The target was ATP synthase subunit delta from an unclassified Acidobacteriota bacterium.

Target sequence: MTSHTAATRYARALFDVALKESDVRQAGRDLAAFAALVAGNDGLWRVLTNPAVPAPRKQKVIEALLAQAGTIPPVLAKLLVLLASRDRLVLLPELAKAYETRVMQHENVVRAEVVTAVPLPADRVGALTAGLSRATGRQVQLEARIDPSIIGGAVTRVGSTVYDGSIATQLKKIKEQLATTD

Starting minibinder: SDEAEFRRLARRAERLARRAYRRGDREAGREAIRTLRRMERIIKNPPIRLEVVIEILELQDYFGIPDQ

A model of the two together, with the target as the first chain:
């Protein structure tokens, strides 16, 4: 059984229940923060993912962390304890990502990545984001990354579609897509 | 009452799931899923509903039973 498939199932379960409570985004932020806390501590991560550590002990660790975290939605707290009791805490990073993807799909959001040789000014990031949103008809969450080895301009990926060339050329292509959908 | 019905359904779902896993009985698995879905519709407590949804999804994965 692949961890991706299991993580997707747990994310779906959390999302379906959280949707009825009306704050799917907050549950996602709390999940991501908790996963980062646990995975970012090497000693803690090693213990929680070690099959030789009994599940009840992992449960106690999770419960202690939840007590320190302040306000965590009860449904999220239950999920985290269930993962501990089933020895599936290794899924936490994938679970957080799968849940975010499901929230983005529900809100009609698409992830995009732009890679440039030098940092993009904020106004160009905003223009690219707005242009992509118009071309796709979706809200775009744009991540910028710097790769000095890129030869000329930028590479942008939106879903499975890749655009390359300068930012000006990419914006021109996006404007052409808007013109053809009129 | 919904509480009494939930308890009856929970006992039935447990028996069906135990039979399904012990014997590899896919039809018992389908029946367990149907029973769990009835439980999901009447339970109001979100953590308990989460457990029910997770059990449904695990049975579906184990036996290859689609949502539809």
């Amino acid at each position: 059984m692949t961890s991706h498939t299991a993580a997707t199932r747990y994310a779906r379960a959390l999302f379906d229940v959280a949707l009825k409570e009306s704050d799917v985004r907050q549950a996602g932020r709390d999940l991501a923060a908790f996963a980062a806390l646990v995975a970012g501590n090497d000693g803690l991560w090693r213990v929680l993912t070690n099959p030789a550590v009994p599940a009840p002990r992992k449960q106690k660790v999770i419960e202690a962390l939840l007590a320190q975290a302040g306000t965590i939605p009860p449904v999220l707290a239950k999920l985290l304890v269930l993962l501990a009791s089933r020895d599936r805490l290794v899924l936490l990073p994938e679970l957080a990502k799968a849940y975010e993807t499901r929230v983005m799909q529900h809100e009609n959001v698409v992830r995009a990545e732009v890679v440039t040789a030098v940092p993009l000014p904020a106004d160009r990031v905003g223009a690219l984001t707005a242009g992509l949103s118009r071309a796709t008809g979706r809200q775009v969450q744009l991540e910028a990354r710097i790769d000095p080895s890129i030869i000329g301009g930028a590479v942008t990926r939106v879903g499975s579609t890749v655009y390359d060339g300068s930012i000006a050329t990419q914006l021109k292509k996006i404007k052409e897509q808007l013109a053809t959908t009129d | 009452s919904d509480e009494a019905e939930f308890r009856r359904l929970a006992r039935r779902a447990e028996r069906l799931a135990r039979r399904a896993y012990r014997r590899g009985d896919r039809e018992a698995g389908r029946e367990a899923i149907r029973t769990l879905r009835r439980m999901e519709r009447i339970i109001k407590n979100p953590p308990i509903r989460l457990e029910v949804v997770i059990e449904i999804l695990e049975l579906q994965d184990y036996f290859g039973i689609p949502d539809q």

All structures here were computer models, and the effects on binding were predicted from their interfaces rather than measured.

The first candidate, Glu51Thr/Glu58Thr, was expected to be a weaker binder than the starting design. On the binder's third helix, Glu51 had formed a salt bridge with the target's Lys78 and rested against Leu82, while Glu58 had paired with the target's Arg86 and Arg88 and hydrogen-bonded to Tyr10. The candidate could not be placed reliably on the target, so its contacts were unknown. Short, neutral threonines would presumably leave those basic residues without partners.

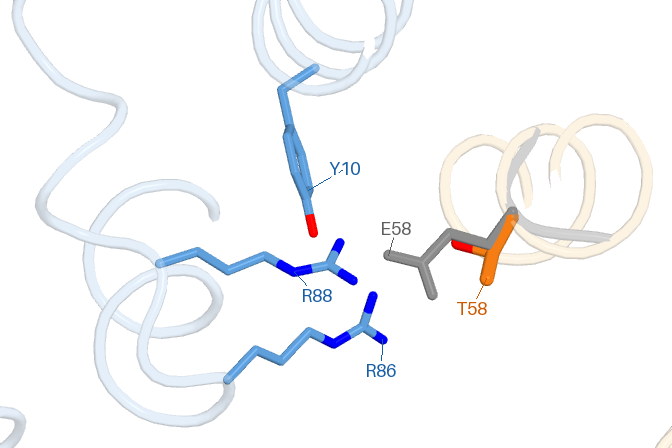
Glu58Thr overlaid on the starting pose near Tyr10, Arg86 and Arg88, with the old side chain gray, the new one orange and target residues blue. The close-ups each come from a single predicted structure, whose polar contacts are dashed; the text counts only contacts that most of the models share.

Glu55Arg/Asp61Gly was also expected to bind more weakly than the start. Both mutations removed acids from helix 3: Glu55 had paired with the target's Arg86, and Asp61 with its Arg9. Again no dependable pose emerged. An arginine facing Arg86 could turn attraction into repulsion, and glycine both gives up the charge and tends to loosen a helix.

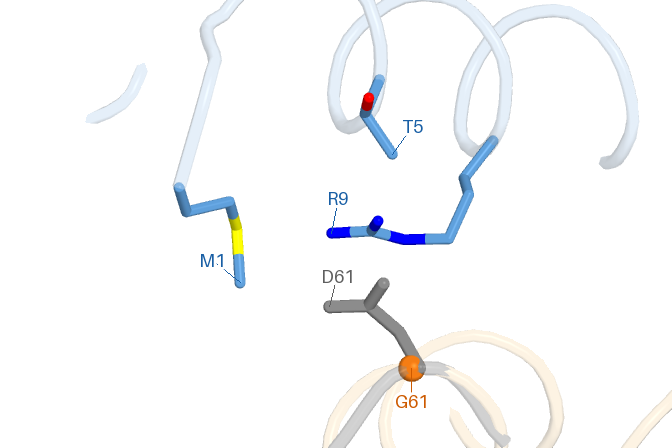
Asp61Gly superimposed on the starting pose, with the target's Met1, Thr5 and Arg9.

Pro46Asn/Arg49Tyr likewise gave a weaker expected binder, with an uncertain placement. Pro46, at the beginning of helix 3, had leaned on the target's Glu21, and Arg49 had sat near the like-charged Lys20. Removing that repulsion might have helped, so the old contacts did not readily explain the result. The starting design remained the current lead.

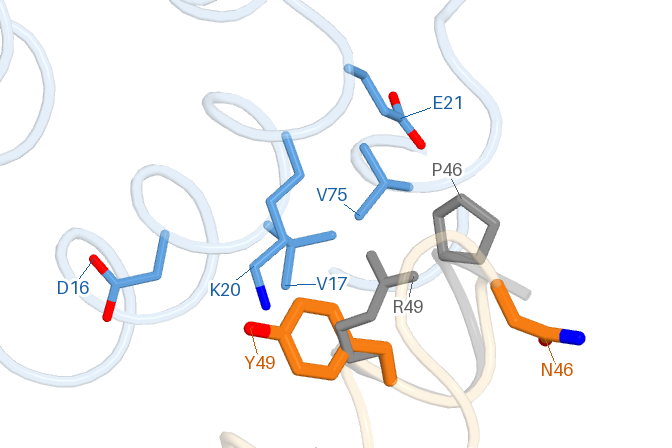
Pro46Asn and Arg49Tyr laid onto the starting pose, near the target's Asp16, Val17, Lys20, Glu21 and Val75.

Asn45Asp/Leu57Tyr was expected to be a much stronger binder, and it became the current lead. Position 45, in the loop before helix 3, made no lasting contact with the target as either residue. Leu57 had lain against the target's Arg9, Arg12 and Ala13; tyrosine kept that packing and added a hydrogen bond to Asp16. An aromatic ring suits the flat faces and long stems of arginines, and its hydroxyl can reach an acid beyond them. That made Tyr57 the likelier source of the gain, although the mutations were not tested separately.

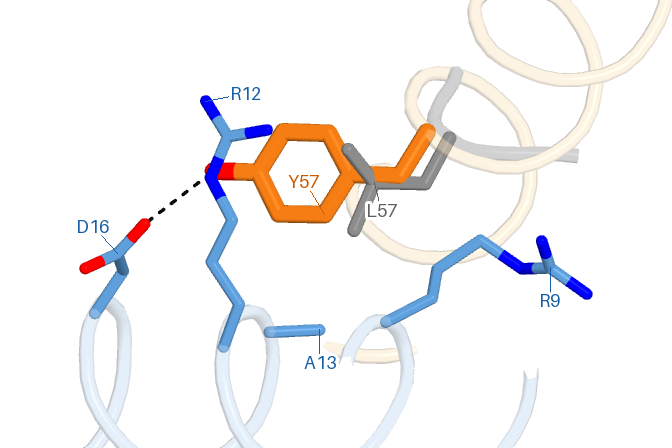
Leu57Tyr with the target's Arg9, Arg12, Ala13 and Asp16.

With Ile54Val/Tyr57Glu, the expectation was a much weaker binder than the current lead. Val54 kept the isoleucine's contact with the target's Tyr10 and also touched Leu82. Glu57 formed salt bridges with the target's Arg9 and Arg12, but lost the packing against Arg12 and Ala13 and the hydrogen bond to Asp16. Charge pairing at this spot seemed a poor substitute for the tyrosine's fit, though the smaller side chain at 54 may have contributed.

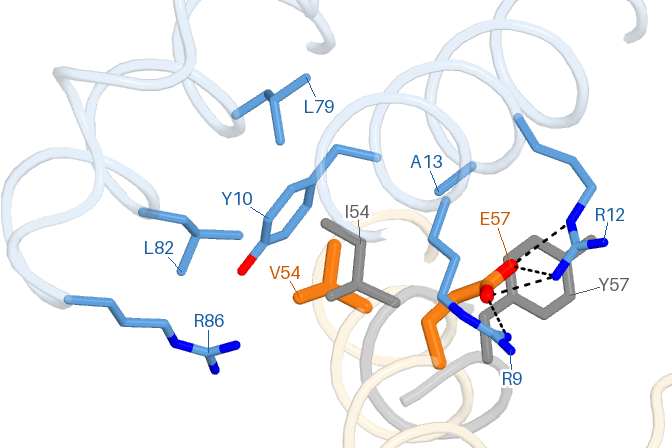
Ile54Val and Tyr57Glu among the target's Arg9, Tyr10, Arg12, Ala13, Leu79, Leu82 and Arg86.

Arg49Lys/Tyr57Phe was expected to be a far weaker binder too. In the current lead, Arg49 formed a salt bridge with the target's Glu21; lysine instead lay against Val17, close to the positive Lys20. Phe57, lacking the hydroxyl, lost the bond to Asp16 and packed only against Arg9. The binder's Val53 also came away from the target's Val17, and its Glu58 from Arg9. Both substitutions were chemically conservative, yet each gave up a specific polar contact.

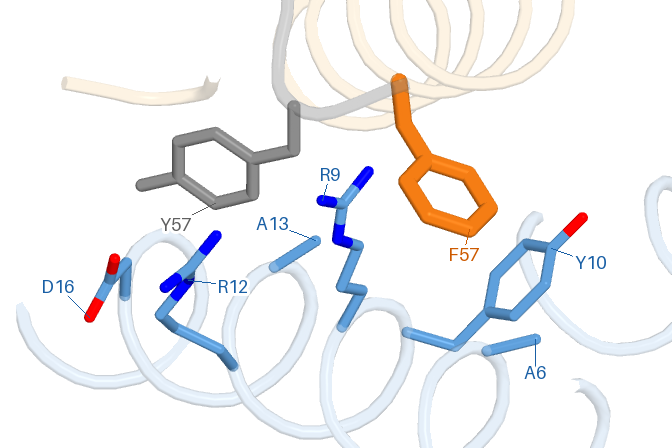
Tyr57Phe beside the target's Ala6, Arg9, Tyr10, Arg12, Ala13 and Asp16.

The next candidate, Pro47Trp/Leu50Tyr, was expected to be a much weaker binder. Leu50 had nestled among the target's Ala13, Val17, Val75, Lys78 and Leu79. Tyrosine reached Leu14 and hydrogen-bonded to the Val75 backbone, but lost Lys78 and Leu79. Trp47 added Val75 to the proline's contacts with Pro74 and Lys78. Elsewhere, the binder's Arg49 traded its Glu21 salt bridge for a position near Lys20, its Glu51 left Leu82, and its Val53 left Ala13. The larger rings probably kept the helix from seating properly.

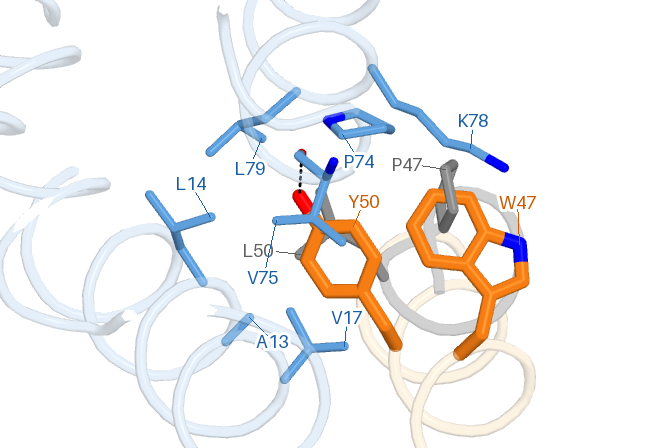
Pro47Trp and Leu50Tyr against the target's Ala13, Leu14, Val17, Pro74, Val75, Lys78 and Leu79.

A much weaker binder was also expected from Ile54Thr/Glu58Asp. Thr54 still touched the target's Tyr10 and gained a hydrogen bond to Arg86. Asp58 kept the salt bridge to Arg86 but lost the glutamate's contacts with Arg9, Tyr10 and Arg88. The binder's Tyr57 picked up a hydrogen bond to Arg12, while its Val53 lost Val17. The new hydrogen bonds apparently could not make up for a shorter acid and a less hydrophobic neighbor for Tyr10.

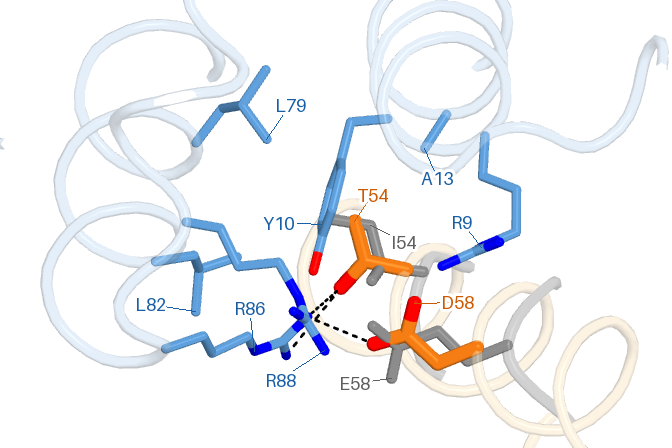
Ile54Thr and Glu58Asp with the target's Arg9, Tyr10, Ala13, Leu79, Leu82, Arg86 and Arg88.

Glu55Ala/Glu58Ala was expected to be a weaker binder, though by a smaller margin. Ala55 had no stable contact with the target, and Ala58 touched only Arg9. The salt bridges to Arg86 and Arg88 and the hydrogen bond to Tyr10 were gone, as was the contact between the binder's Glu51 and Leu82. The acids thus appeared useful, and alanine's preference for helices may have softened their loss.

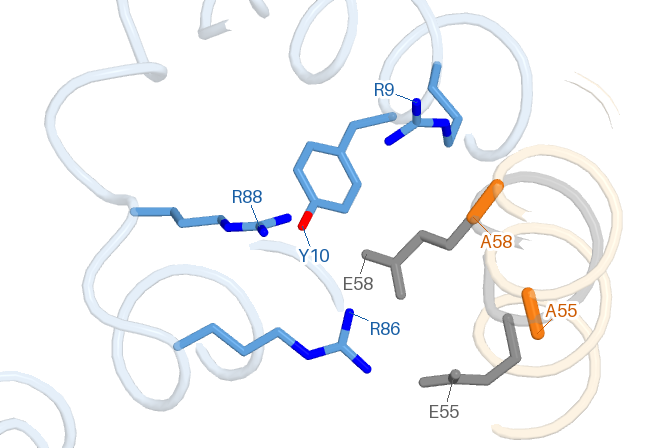
Glu55Ala and Glu58Ala facing the target's Arg9, Tyr10, Arg86 and Arg88.

Ala17Val/Tyr57Leu was expected to bind far more weakly than the current lead. The binder's position 17, in helix 1, stayed clear of the target. The restored Leu57 touched the target's Arg9 and Tyr10 but not Arg12, Ala13 or Asp16. The binder's Arg49 moved from Glu21 toward Lys20, and its Val53 and Glu58 lost their packing against Val17 and Arg9, respectively. Because Asp45 was still present, this supported tyrosine as the source of the earlier gain, although an effect of the new valine could not be excluded.

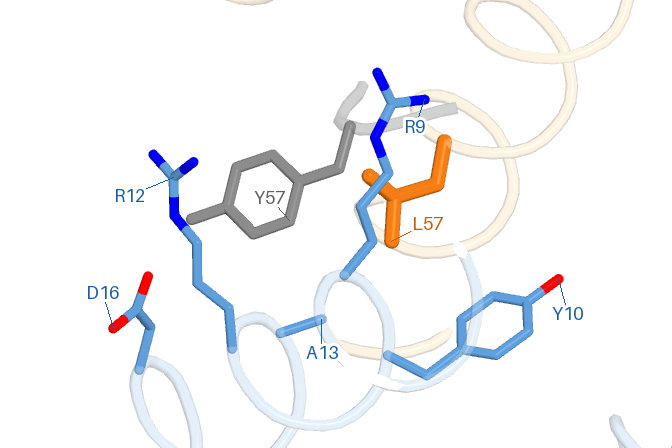
Tyr57Leu near the target's Arg9, Tyr10, Arg12, Ala13 and Asp16.

For Leu50Ala/Tyr57Ile, the expectation was again a much weaker binder, and no trustworthy pose was found. Alanine would leave largely empty the hydrophobic patch around the target's Val17, Val75 and Leu79, while isoleucine could not hydrogen-bond to Asp16. The helix had plausibly lost its main anchors together.

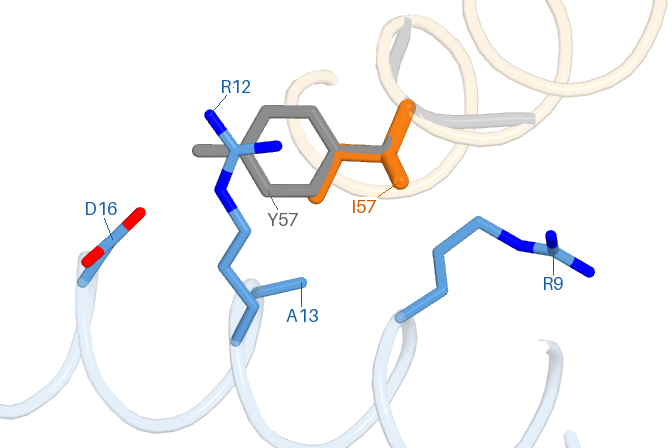
Tyr57Ile overlaid on the current lead's pose, with the target's Arg9, Arg12, Ala13 and Asp16.

Ala17Ser/Ile43Thr was expected to be a stronger binder and was carried forward as the current lead. Neither position, in helix 1 and in the loop before helix 3, contacted the target consistently before or after. Glu40 on the binder's second helix gained a salt bridge with the target's Lys20, while its Glu51 lost contact with Leu82. A small shift in the scaffold may have been responsible, but the contacts did not show how either mutation acted.

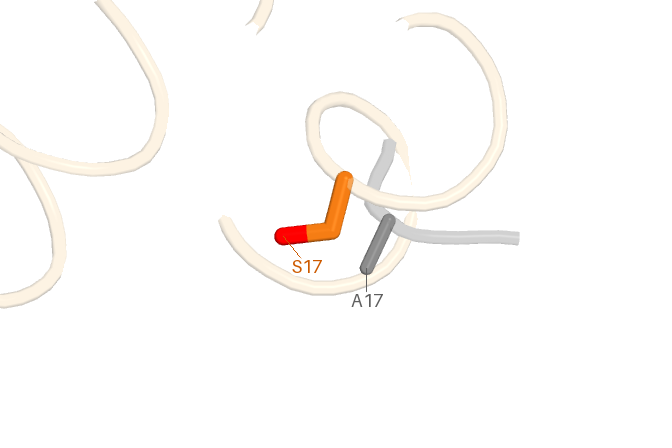
Ala17Ser on the binder, with no target residue near enough to draw.

Glu40Asp/Tyr57Phe was expected to be a much weaker binder than this new lead. Asp40 lost the salt bridge to the target's Lys20, probably for lack of reach. Phe57 retained Arg9 and Ala13 but lost Arg12 and Asp16. The binder's Val53 again left Val17 and its Glu58 left Arg9, and a new contact between its Asp61 and the target's Met1 evidently did not compensate.

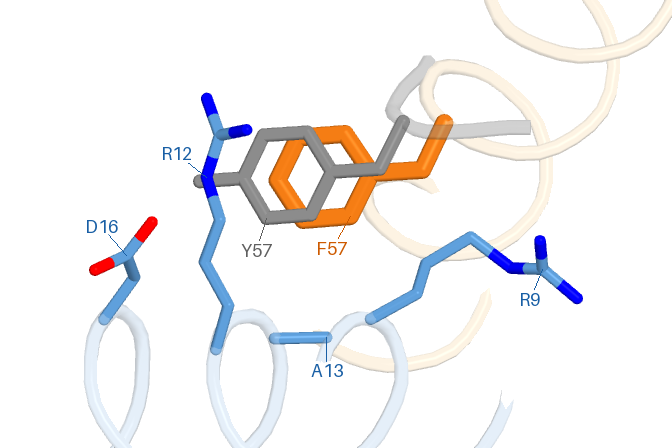
Tyr57Phe alongside the target's Arg9, Arg12, Ala13 and Asp16.

Tyr57Phe/Glu58Gly also yielded a far weaker expected binder. This time phenylalanine preserved the packing against the target's Arg9, Arg12 and Ala13, losing only the hydrogen bond to Asp16. Gly58 merely grazed Arg9 and gave up the salt bridge to Arg86. The result again suggested that the hydroxyl mattered, though the missing acid and a more flexible helix could also account for it.

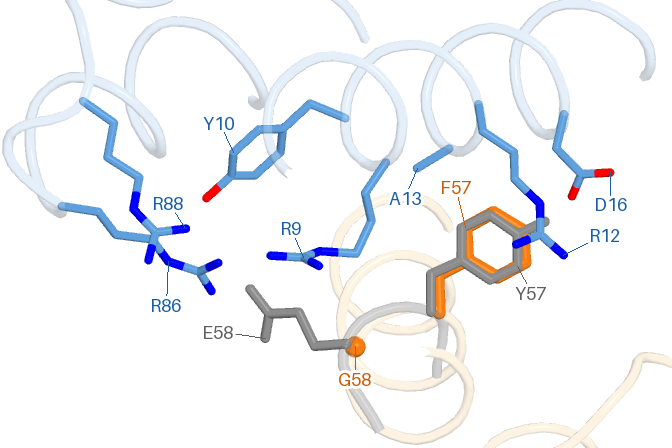
Tyr57Phe and Glu58Gly with the target's Arg9, Tyr10, Arg12, Ala13, Asp16, Arg86 and Arg88.

Ala4Arg/Pro47His was expected to be a much weaker binder than the current lead. Position 4, in helix 1, made no sustained target contact. His47 kept the proline's contact with the target's Lys78 but lost Pro74; the binder's Glu40 also parted from Lys20, and its Val53 from Val17. Proline's compact, rigid ring may have helped seat this end of the helix.

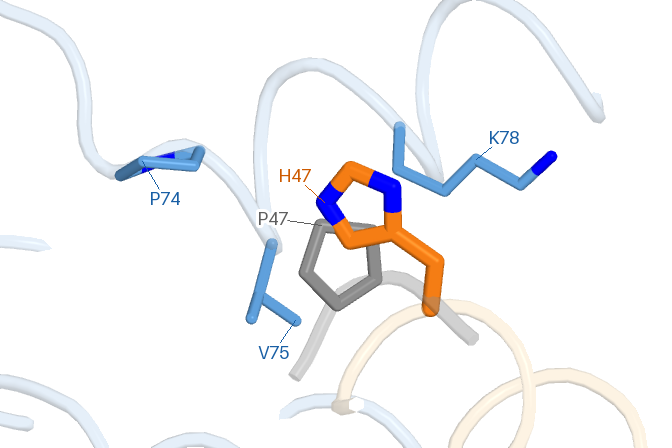
Pro47His next to the target's Pro74, Val75 and Lys78.

The best design overall was therefore the one carrying Ala17Ser/Ile43Thr/Asn45Asp/Leu57Tyr. It had a confidently modelled interface and was expected to be a much stronger binder than the start.

Final sequence: SDEAEFRRLARRAERLSRRAYRRGDREAGREAIRTLRRMERITKDPPIRLEVVIEIYELQDYFGIPDQ

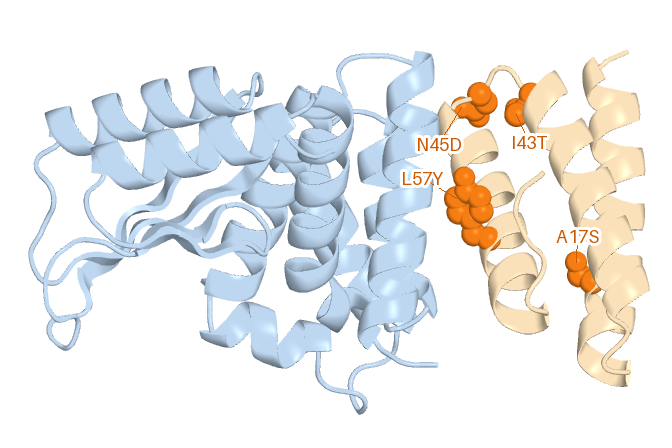
The final complex, with the target pale blue, the binder pale orange and side chains differing from the start as orange spheres.

For this target, the predictions favored a helix with a compact hydrophobic face: Pro47 against the target's Pro74 and Lys78, Leu50 among Ala13, Val17, Val75 and Leu79, Val53 over Ala13 and Val17, and Ile54 against Tyr10. The clearest preference was for tyrosine at 57, lying along the target's Arg9 and Arg12 and hydrogen-bonding to Asp16. Around that face they favored complementary charges, with the binder's Glu40, Glu51, Glu58, Asp61 and Asp67 meeting the target's Lys20, Lys78, Arg86, Arg9 and Arg12, respectively, and its Arg49 meeting Glu21. Since mutations always came in pairs, each preference remained an inference, but the predictions argued against replacing Tyr57, putting larger rings at 47 or 50, shrinking Leu50 or Ile54, and shortening, removing or reversing the acids that faced the target's basic residues.